# Side-chain changes in a nanobody designed against a Methanobacterium protein

The target was the dinitrogenase iron-molybdenum cofactor biosynthesis domain-containing protein from Methanobacterium.

Target sequence: MGDDQIKNILFPTEDEMGLNSPICPHFGKTPYLTLLKVEDDIIMDLKVFETQGRHAGGHATAAEVVLINDGDVVICGNLGGKAVEILGNGGVQVFSGANGTVSQAFHQWKNEDLKPGSLEPCTEGHH

Starting nanobody, numbered sequentially along the chain: QVQLQESGGGLEQAGDSLRLSCAASGLTLSDYSMGWFRQAPGKEREFVAYIRWSRDKTYYTNSVKGRFTISRDNAKNTVYLQMNSLKPEDTAVYYCARKDRDEPVADLEQFSYWGQGTQVTVSS

The predicted pose of the binder on its target:
Amino acid sequence: MGDDQIKNILFPTEDEMGLNSPICPHFGKTPYLTLLKVEDDIIMDLKVFETQGRHAGGHATAAEVVLINDGDVVICGNLGGKAVEILGNGGVQVFSGANGTVSQAFHQWKNEDLKPGSLEPCTEGHH
Amino acid sequence: QVQLQESGGGLEQAGDSLRLSCAASGLTLSDYSMGWFRQAPGKEREFVAYIRWSRDKTYYTNSVKGRFTISRDNAKNTVYLQMNSLKPEDTAVYYCARKDRDEPVADLEQFSYWGQGTQVTVSS
């Protein structure tokens, strides 16, 4: 299936306010994930998930929630090595350095103003 | 109506291999992400493996990584769980489940349709 028609793009967010939600700076501690379903850079749908589900044998991490919702792209501020590993194994493309709201971060991504997440974090101060 | 049916369970010894099958009727599986789950006696159902409808990307719970492989055969409308290096701890009823295409889920066990299960028993 061609992936250039529809993409599922996920953002760690501080609340449930959709496009106006602030990006949560720490992916692994995000209280919510906001999903944009995007076709040709047009937002076709928006959904919000609380990332702290009730325990039925274990909690899904934010990275795992991205995977089981068939995420293609994550746009975030910062994320840890465990999240990079989980998302990379699932074929999810990560972009870091986003700030502001979902709308603003989406715009940064469309304009190619964000770094691929495989360059984060800097262990010696450089990428 | 969607019907999922697991098969291939049985009694095995530790170290053996077993392949479970999950067949569907009433729809194609190629359009849906699928999961395998298991429930041992007296325990809660737990996630085992997941396969994405596009690109066949997979994810596994830690206790089965490197031993179990989820796959699909679209021509046979079937999803498989290949279980190698079986351990007594793998003893459980195994269920396949289908995620709805557009239904968001917040937990690994929030799937829409479930099979009836197949028993796998592993003795030492």

All structures and differences in binding described here came from a model's predictions, not from measurement.

## Y to L at position 59

Changing Y to L at position 59, in CDR2, gave a large predicted loss against the starting design, which served as the first template. The tyrosine had hydrogen-bonded to target E64 and packed against E64, L67 and I86. Leucine is shorter and has no polar group to make that bond, which may explain why the mutant could not be placed reliably.

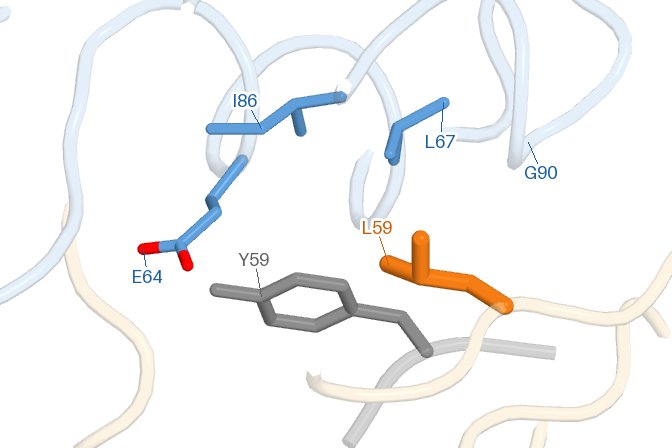
Y to L at position 59 beside target E64, L67, I86 and G90, with the old side chain gray, the new one orange and target residues blue. Each close-up shows one of several predicted models, with close polar atoms joined by dashes; the discussion ignores those that don't recur across predictions.

## Y to D at position 59 and L to F at position 108

Combining Y to D at position 59 with L to F at position 108, in CDR3, left predicted affinity about the same, and the template was kept. D59 gave up the bond to target E64 but lay against L67 and G90 and hydrogen-bonded to the G90 backbone. F108 touched target H59 and A60, where leucine had touched A60 and I68. Binder K57 gained a salt bridge to target D72, and binder D107 a bond to the target A60 backbone. Gains and losses may have offset each other.

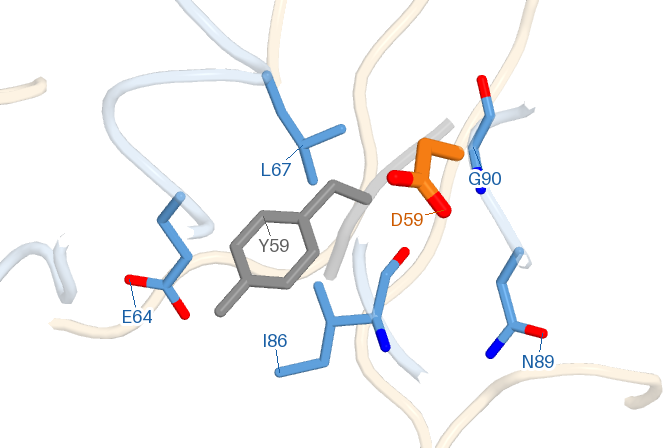
Y to D at position 59, with target E64, L67, I86, N89 and G90.

## P to S at position 104

The mutant with P to S at position 104 was far less likely to bind, by the model, and was discarded. This CDR3 proline had rested against target K47 and F49, whereas the serine mutant had no dependable binding pose. Proline offers a nonpolar ring and restricts the backbone, and either property may have been needed.

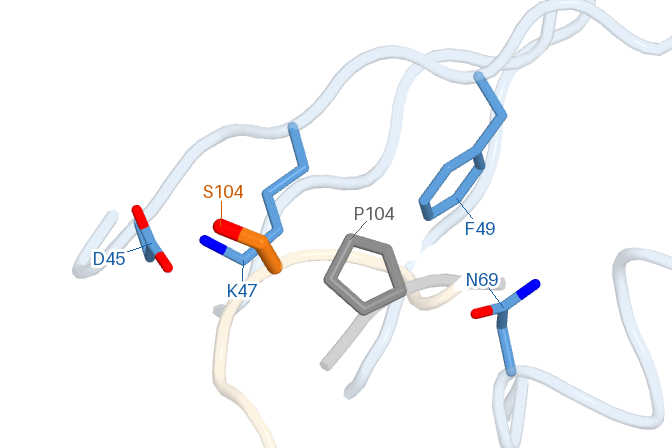
P to S at position 104, overlaid on the template's pose near target D45, K47, F49 and N69.

## K to N at position 57

A change of K to N at position 57, in CDR2, produced a predicted gain and became part of the template. Lysine had only packed against target G90 and G91. Asparagine stayed against G90 and added a hydrogen bond to its backbone, which a short amide can plausibly reach because glycine has no side chain in the way. Binder D107 also gained contact with target H59 and a bond to the A60 backbone.

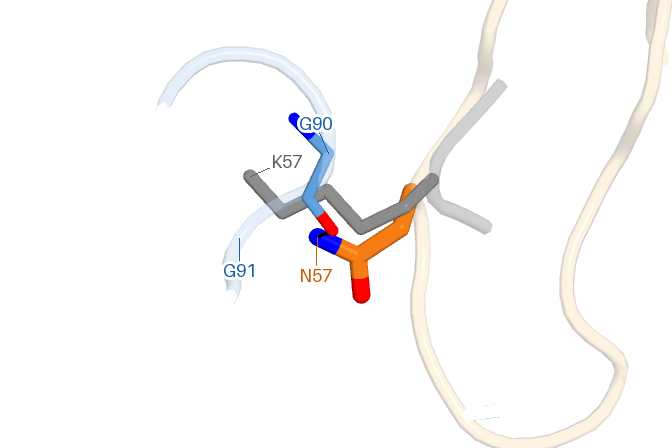
K to N at position 57, with target G90 and G91.

## Y to F at position 50 and V to I at position 105

Together, Y to F at position 50 and V to I at position 105 were computed to be unfavorable and were not adopted. In CDR2, Y50 had packed on target L67 and I68 and hydrogen-bonded to D70 and the I68 backbone. Phenylalanine, lacking the hydroxyl, kept only the I68 packing. In CDR3, I105 matched valine's contact with target I68 and its backbone bond to N69, so position 50 was the likelier cause.

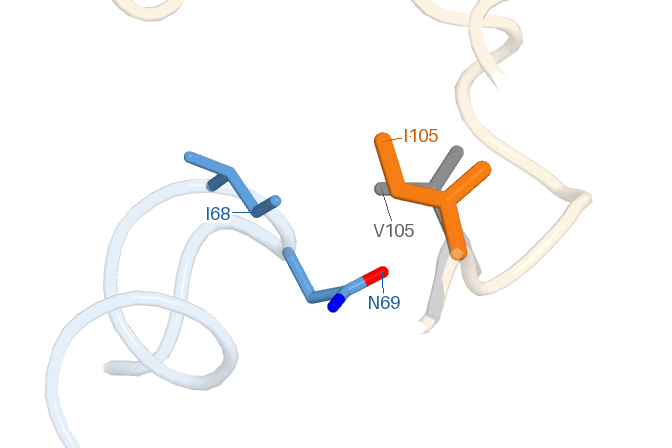
V to I at position 105, with target I68 and N69.

## R to E at position 55 and L to I at position 108

Predicted affinity decreased with R to E at position 55 and L to I at position 108, so the template stood. R55, in CDR2, had formed salt bridges with target D4 and D72; glutamate, which shares their charge, made no lasting contact. I108 only grazed target A60 and I68, on which leucine had packed. Binder D107 lost its bond to the target A60 backbone, although binder K99 gained a salt bridge to target D70. Either change could have caused the decrease.

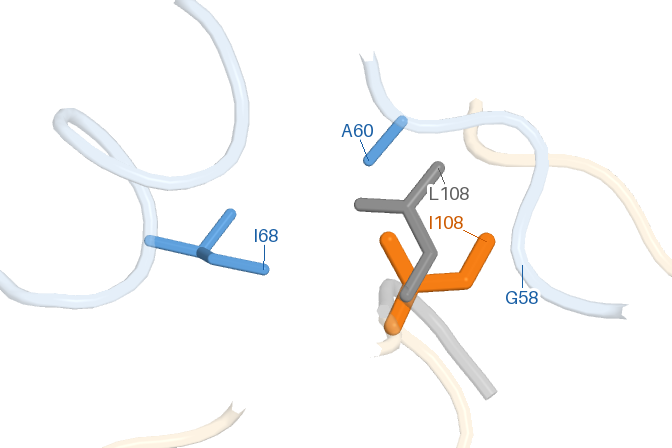
L to I at position 108, with target G58, A60 and I68.

## V to I at position 105 and L to F at position 108

Pairing V to I at position 105 with L to F at position 108 was computed to be favorable, and this mutant became the template. I105 again preserved valine's contacts with target I68 and N69. F108 kept leucine's packing on target A60 and I68 and extended it to E64, suggesting that the broader ring covered this surface more fully.

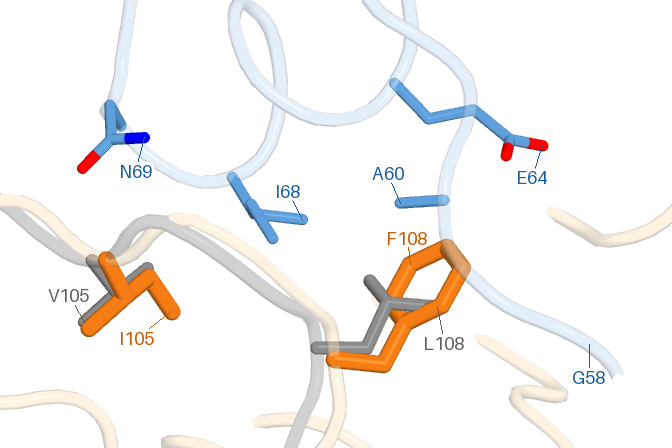
V to I at position 105 and L to F at position 108, with target G58, A60, E64, I68 and N69.

## F to L at position 108

Reverting F to L at position 108 brought a predicted loss, and phenylalanine was retained. Leucine still packed on target A60 and I68 but no longer reached E64. Because I105 stayed in place, this mutant isolated a benefit from F108, while any contribution from I105 remained uncertain.

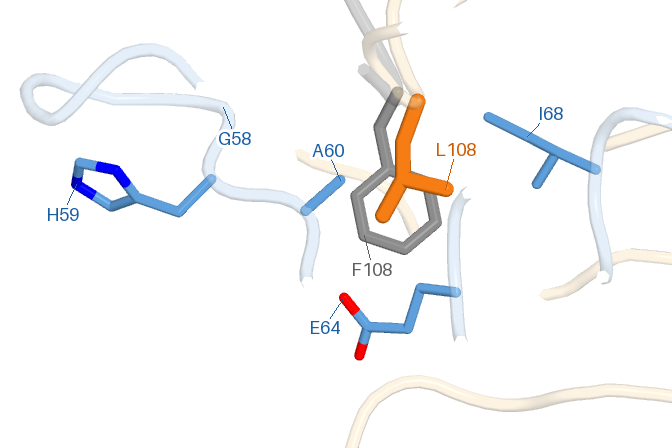
F to L at position 108, with target G58, H59, A60, E64 and I68.

## K to S at position 99

With K to S at position 99, in CDR3, predicted affinity was essentially unchanged, and the template kept its lysine. That side chain had lain against target I68 and N69, while serine made no persistent contact. Binder Y50 picked up packing on target L67. The lysine's contacts therefore appeared dispensable or easily compensated.

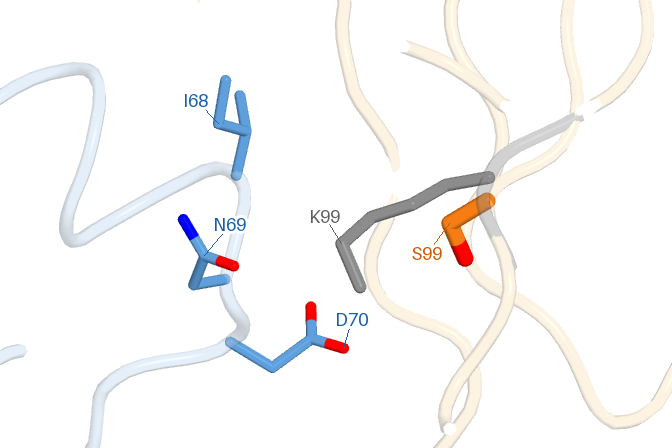
K to S at position 99, with target I68, N69 and D70.

## Y to Q at position 59

Changing Y to Q at position 59 made the nanobody less likely to bind, by the model, and was not carried forward. Glutamine touched only target L67, losing tyrosine's hydrogen bond to E64 and its packing on E64 and I86. Unlike the earlier aspartate, it found no replacement bond, so polarity alone seemed insufficient here.

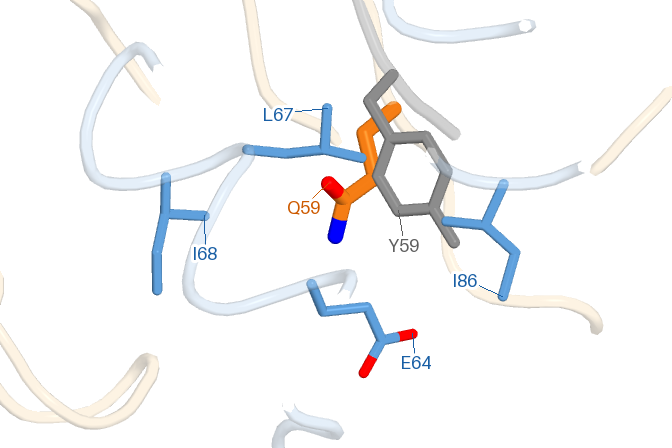
Y to Q at position 59, with target E64, L67, I68 and I86.

## R to K at position 55 and Y to R at position 59

Predicted affinity increased with R to K at position 55 and Y to R at position 59, and both entered the template. K55 kept the salt bridge to target D72, adding contact with D4 and a hydrogen bond to the I6 backbone. R59 traded tyrosine's contacts with target E64 and I86 for bonds to the backbone of L67, G71 and G90, while packing on L67 and G90. Arginine's several hydrogen-bond donors suit such a cluster of backbone carbonyls. Binder framework residue F47 also came to rest on target E64, L67 and I68. This mutant did not separate the effects of the two changes.

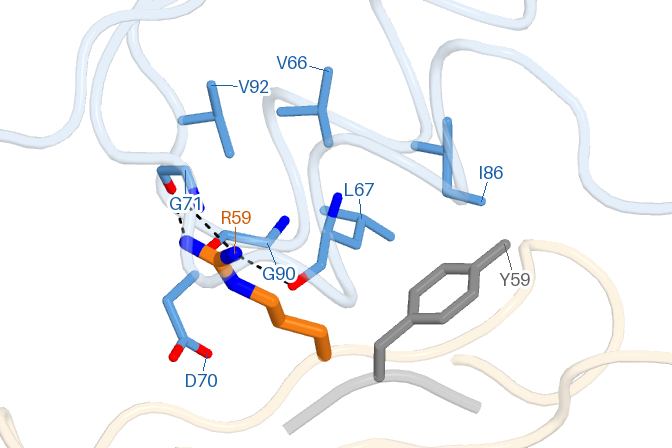
Y to R at position 59, with target V66, L67, D70, G71, I86, G90 and V92.

## Y to F at position 50 and S to A at position 112

A large predicted loss followed Y to F at position 50 combined with S to A at position 112, and the pair was dropped. F50 touched only target I68, losing tyrosine's packing on L67 and D70 and both hydrogen bonds. Binder N57 and R59 lost their bonds to the backbone of target G90 and L67, respectively, and binder D107 left target H55. Neither residue at position 112, in CDR3, made sustained contact, which pointed to position 50.

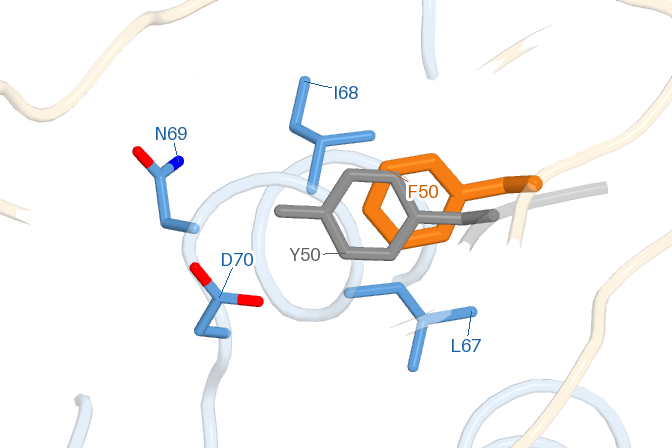
Y to F at position 50 in the mutant also carrying A112, with target L67, I68, N69 and D70.

## Y to F at position 50

On its own, Y to F at position 50 was computed to be strongly unfavorable, and tyrosine stayed. The ring still packed on target I68 and D70, but the bonds to D70 and the I68 backbone were gone. Binder F47, N57 and D107 each lost an interaction, and new bonds from binder N62 and K65 to target N89 did not compensate. The hydroxyl thus appeared to anchor the surrounding interface.

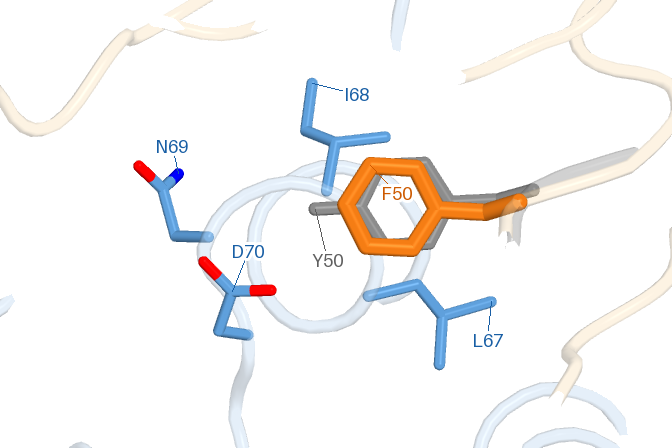
Y to F at position 50 alone, with target L67, I68, N69 and D70.

## R to Q at position 59

Predicted affinity decreased sharply with R to Q at position 59, leaving the template unaltered. Glutamine kept only the contact with target L67 and made none of arginine's backbone bonds. Binder F47 lost its packing on target E64, L67 and I68, though binder R52 gained a bond to the target G71 backbone. The shorter amide probably could not span the sites that arginine had bridged.

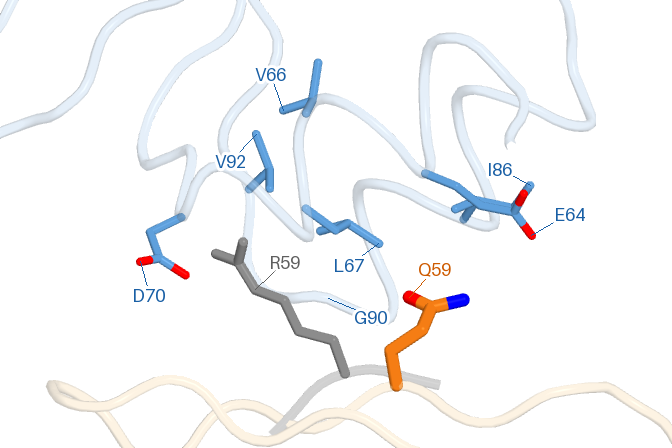
R to Q at position 59, with target E64, V66, L67, D70, I86, G90 and V92.

## A to T at position 106

The change of A to T at position 106, in CDR3, gave a predicted loss and was set aside. Alanine had lightly brushed target F49, E50, A60 and V65. Threonine packed on F49, while neighboring binder D107 lost contact with target H55. The branched side chain may have shifted the loop, but the contacts did not clearly explain the loss.

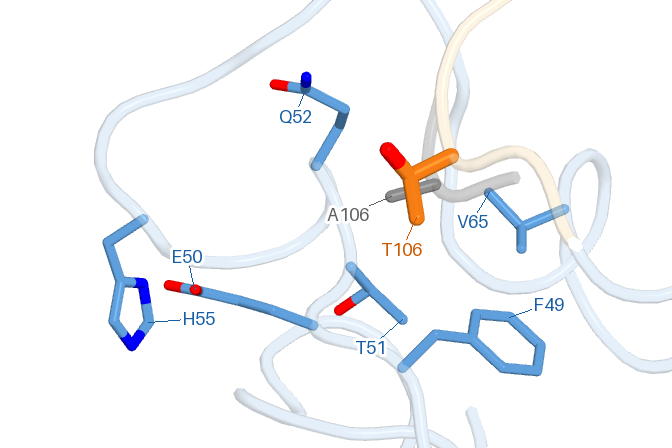
A to T at position 106, with target F49, E50, T51, Q52, H55 and V65.

## Y to F at position 50 and E to I at position 103

A mutant carrying Y to F at position 50 and E to I at position 103 was much less likely to bind, by the model, and was rejected. No reliable pose emerged. The changes removed both the Y50 hydroxyl and the charge that had let E103, in CDR3, form a salt bridge with target K47. Since F50 alone had caused a large predicted loss, the cost of I103 could not be judged.

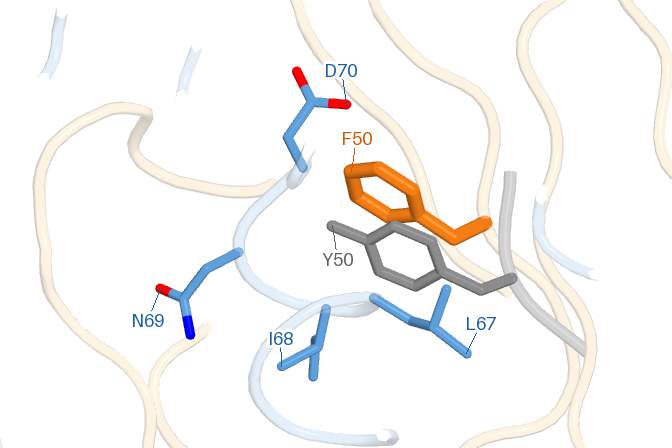
Y to F at position 50 in the mutant also carrying I103, with target L67, I68, N69 and D70.

## P to R at position 104

Changing P to R at position 104 was computed to be highly unfavorable, and proline remained. The model could not settle on a pose to replace the one in which proline met target K47 and F49. Repulsion from K47 was possible, but uncharged serine had also fared badly, so loss of proline's shape or rigidity was the simpler inference.

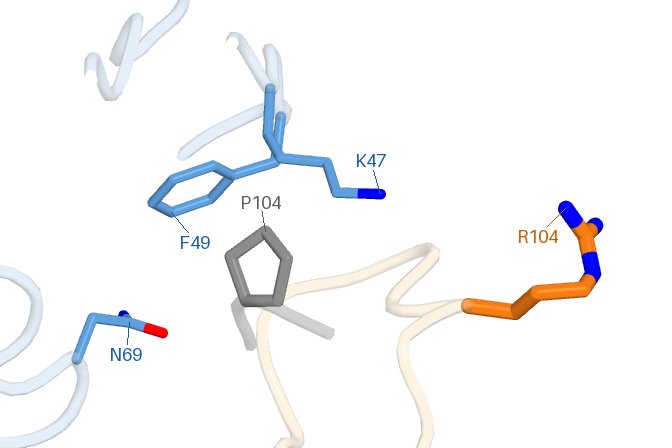
P to R at position 104, overlaid on the template's pose near target K47, F49 and N69.

## The final design and what the target favors

The best design carried R to K at position 55, K to N at position 57, Y to R at position 59, V to I at position 105 and L to F at position 108. It showed a large predicted gain over the start, with a confidently modelled interface.

Final sequence: QVQLQESGGGLEQAGDSLRLSCAASGLTLSDYSMGWFRQAPGKEREFVAYIRWSKDNTRYTNSVKGRFTISRDNAKNTVYLQMNSLKPEDTAVYYCARKDRDEPIADFEQFSYWGQGTQVTVSS

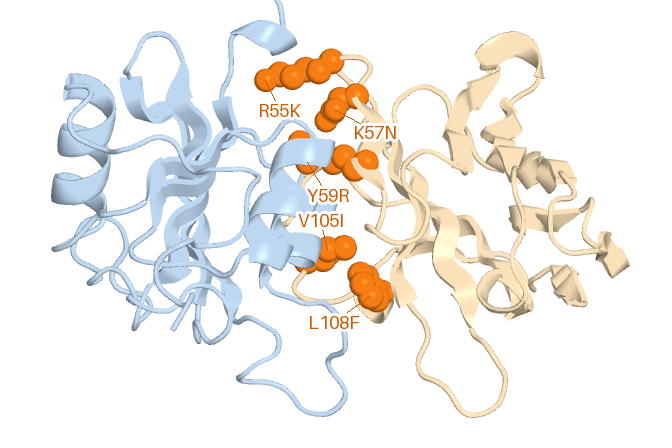
The final complex, with the target pale blue, the binder pale orange and the side chains that differ from the start as orange spheres.

The predictions favored a binder that surrounded target I68 with nonpolar side chains and hydrogen-bonded to the nearby backbone. In CDR2, they favored tyrosine at position 50 for its bonds to target I68 and D70, asparagine at 57 for the G90 backbone, and arginine at 59 for the backbone of L67, G71 and G90. Positive charge at binder positions 52 and 55 matched acidic target D70 and D72, although neither position was tested alone. In CDR3, the predictions favored proline at 104 against target K47 and F49, a small residue at 106, and phenylalanine at 108 across target A60, E64 and I68. Position 105 accommodated valine or isoleucine, and position 99 tolerated serine.

The model most clearly disfavored removing the hydroxyl at binder position 50, replacing P104, or placing leucine or glutamine at 59. Threonine at 106 and the combination of glutamate at 55 with isoleucine at 108 were also predicted to weaken binding.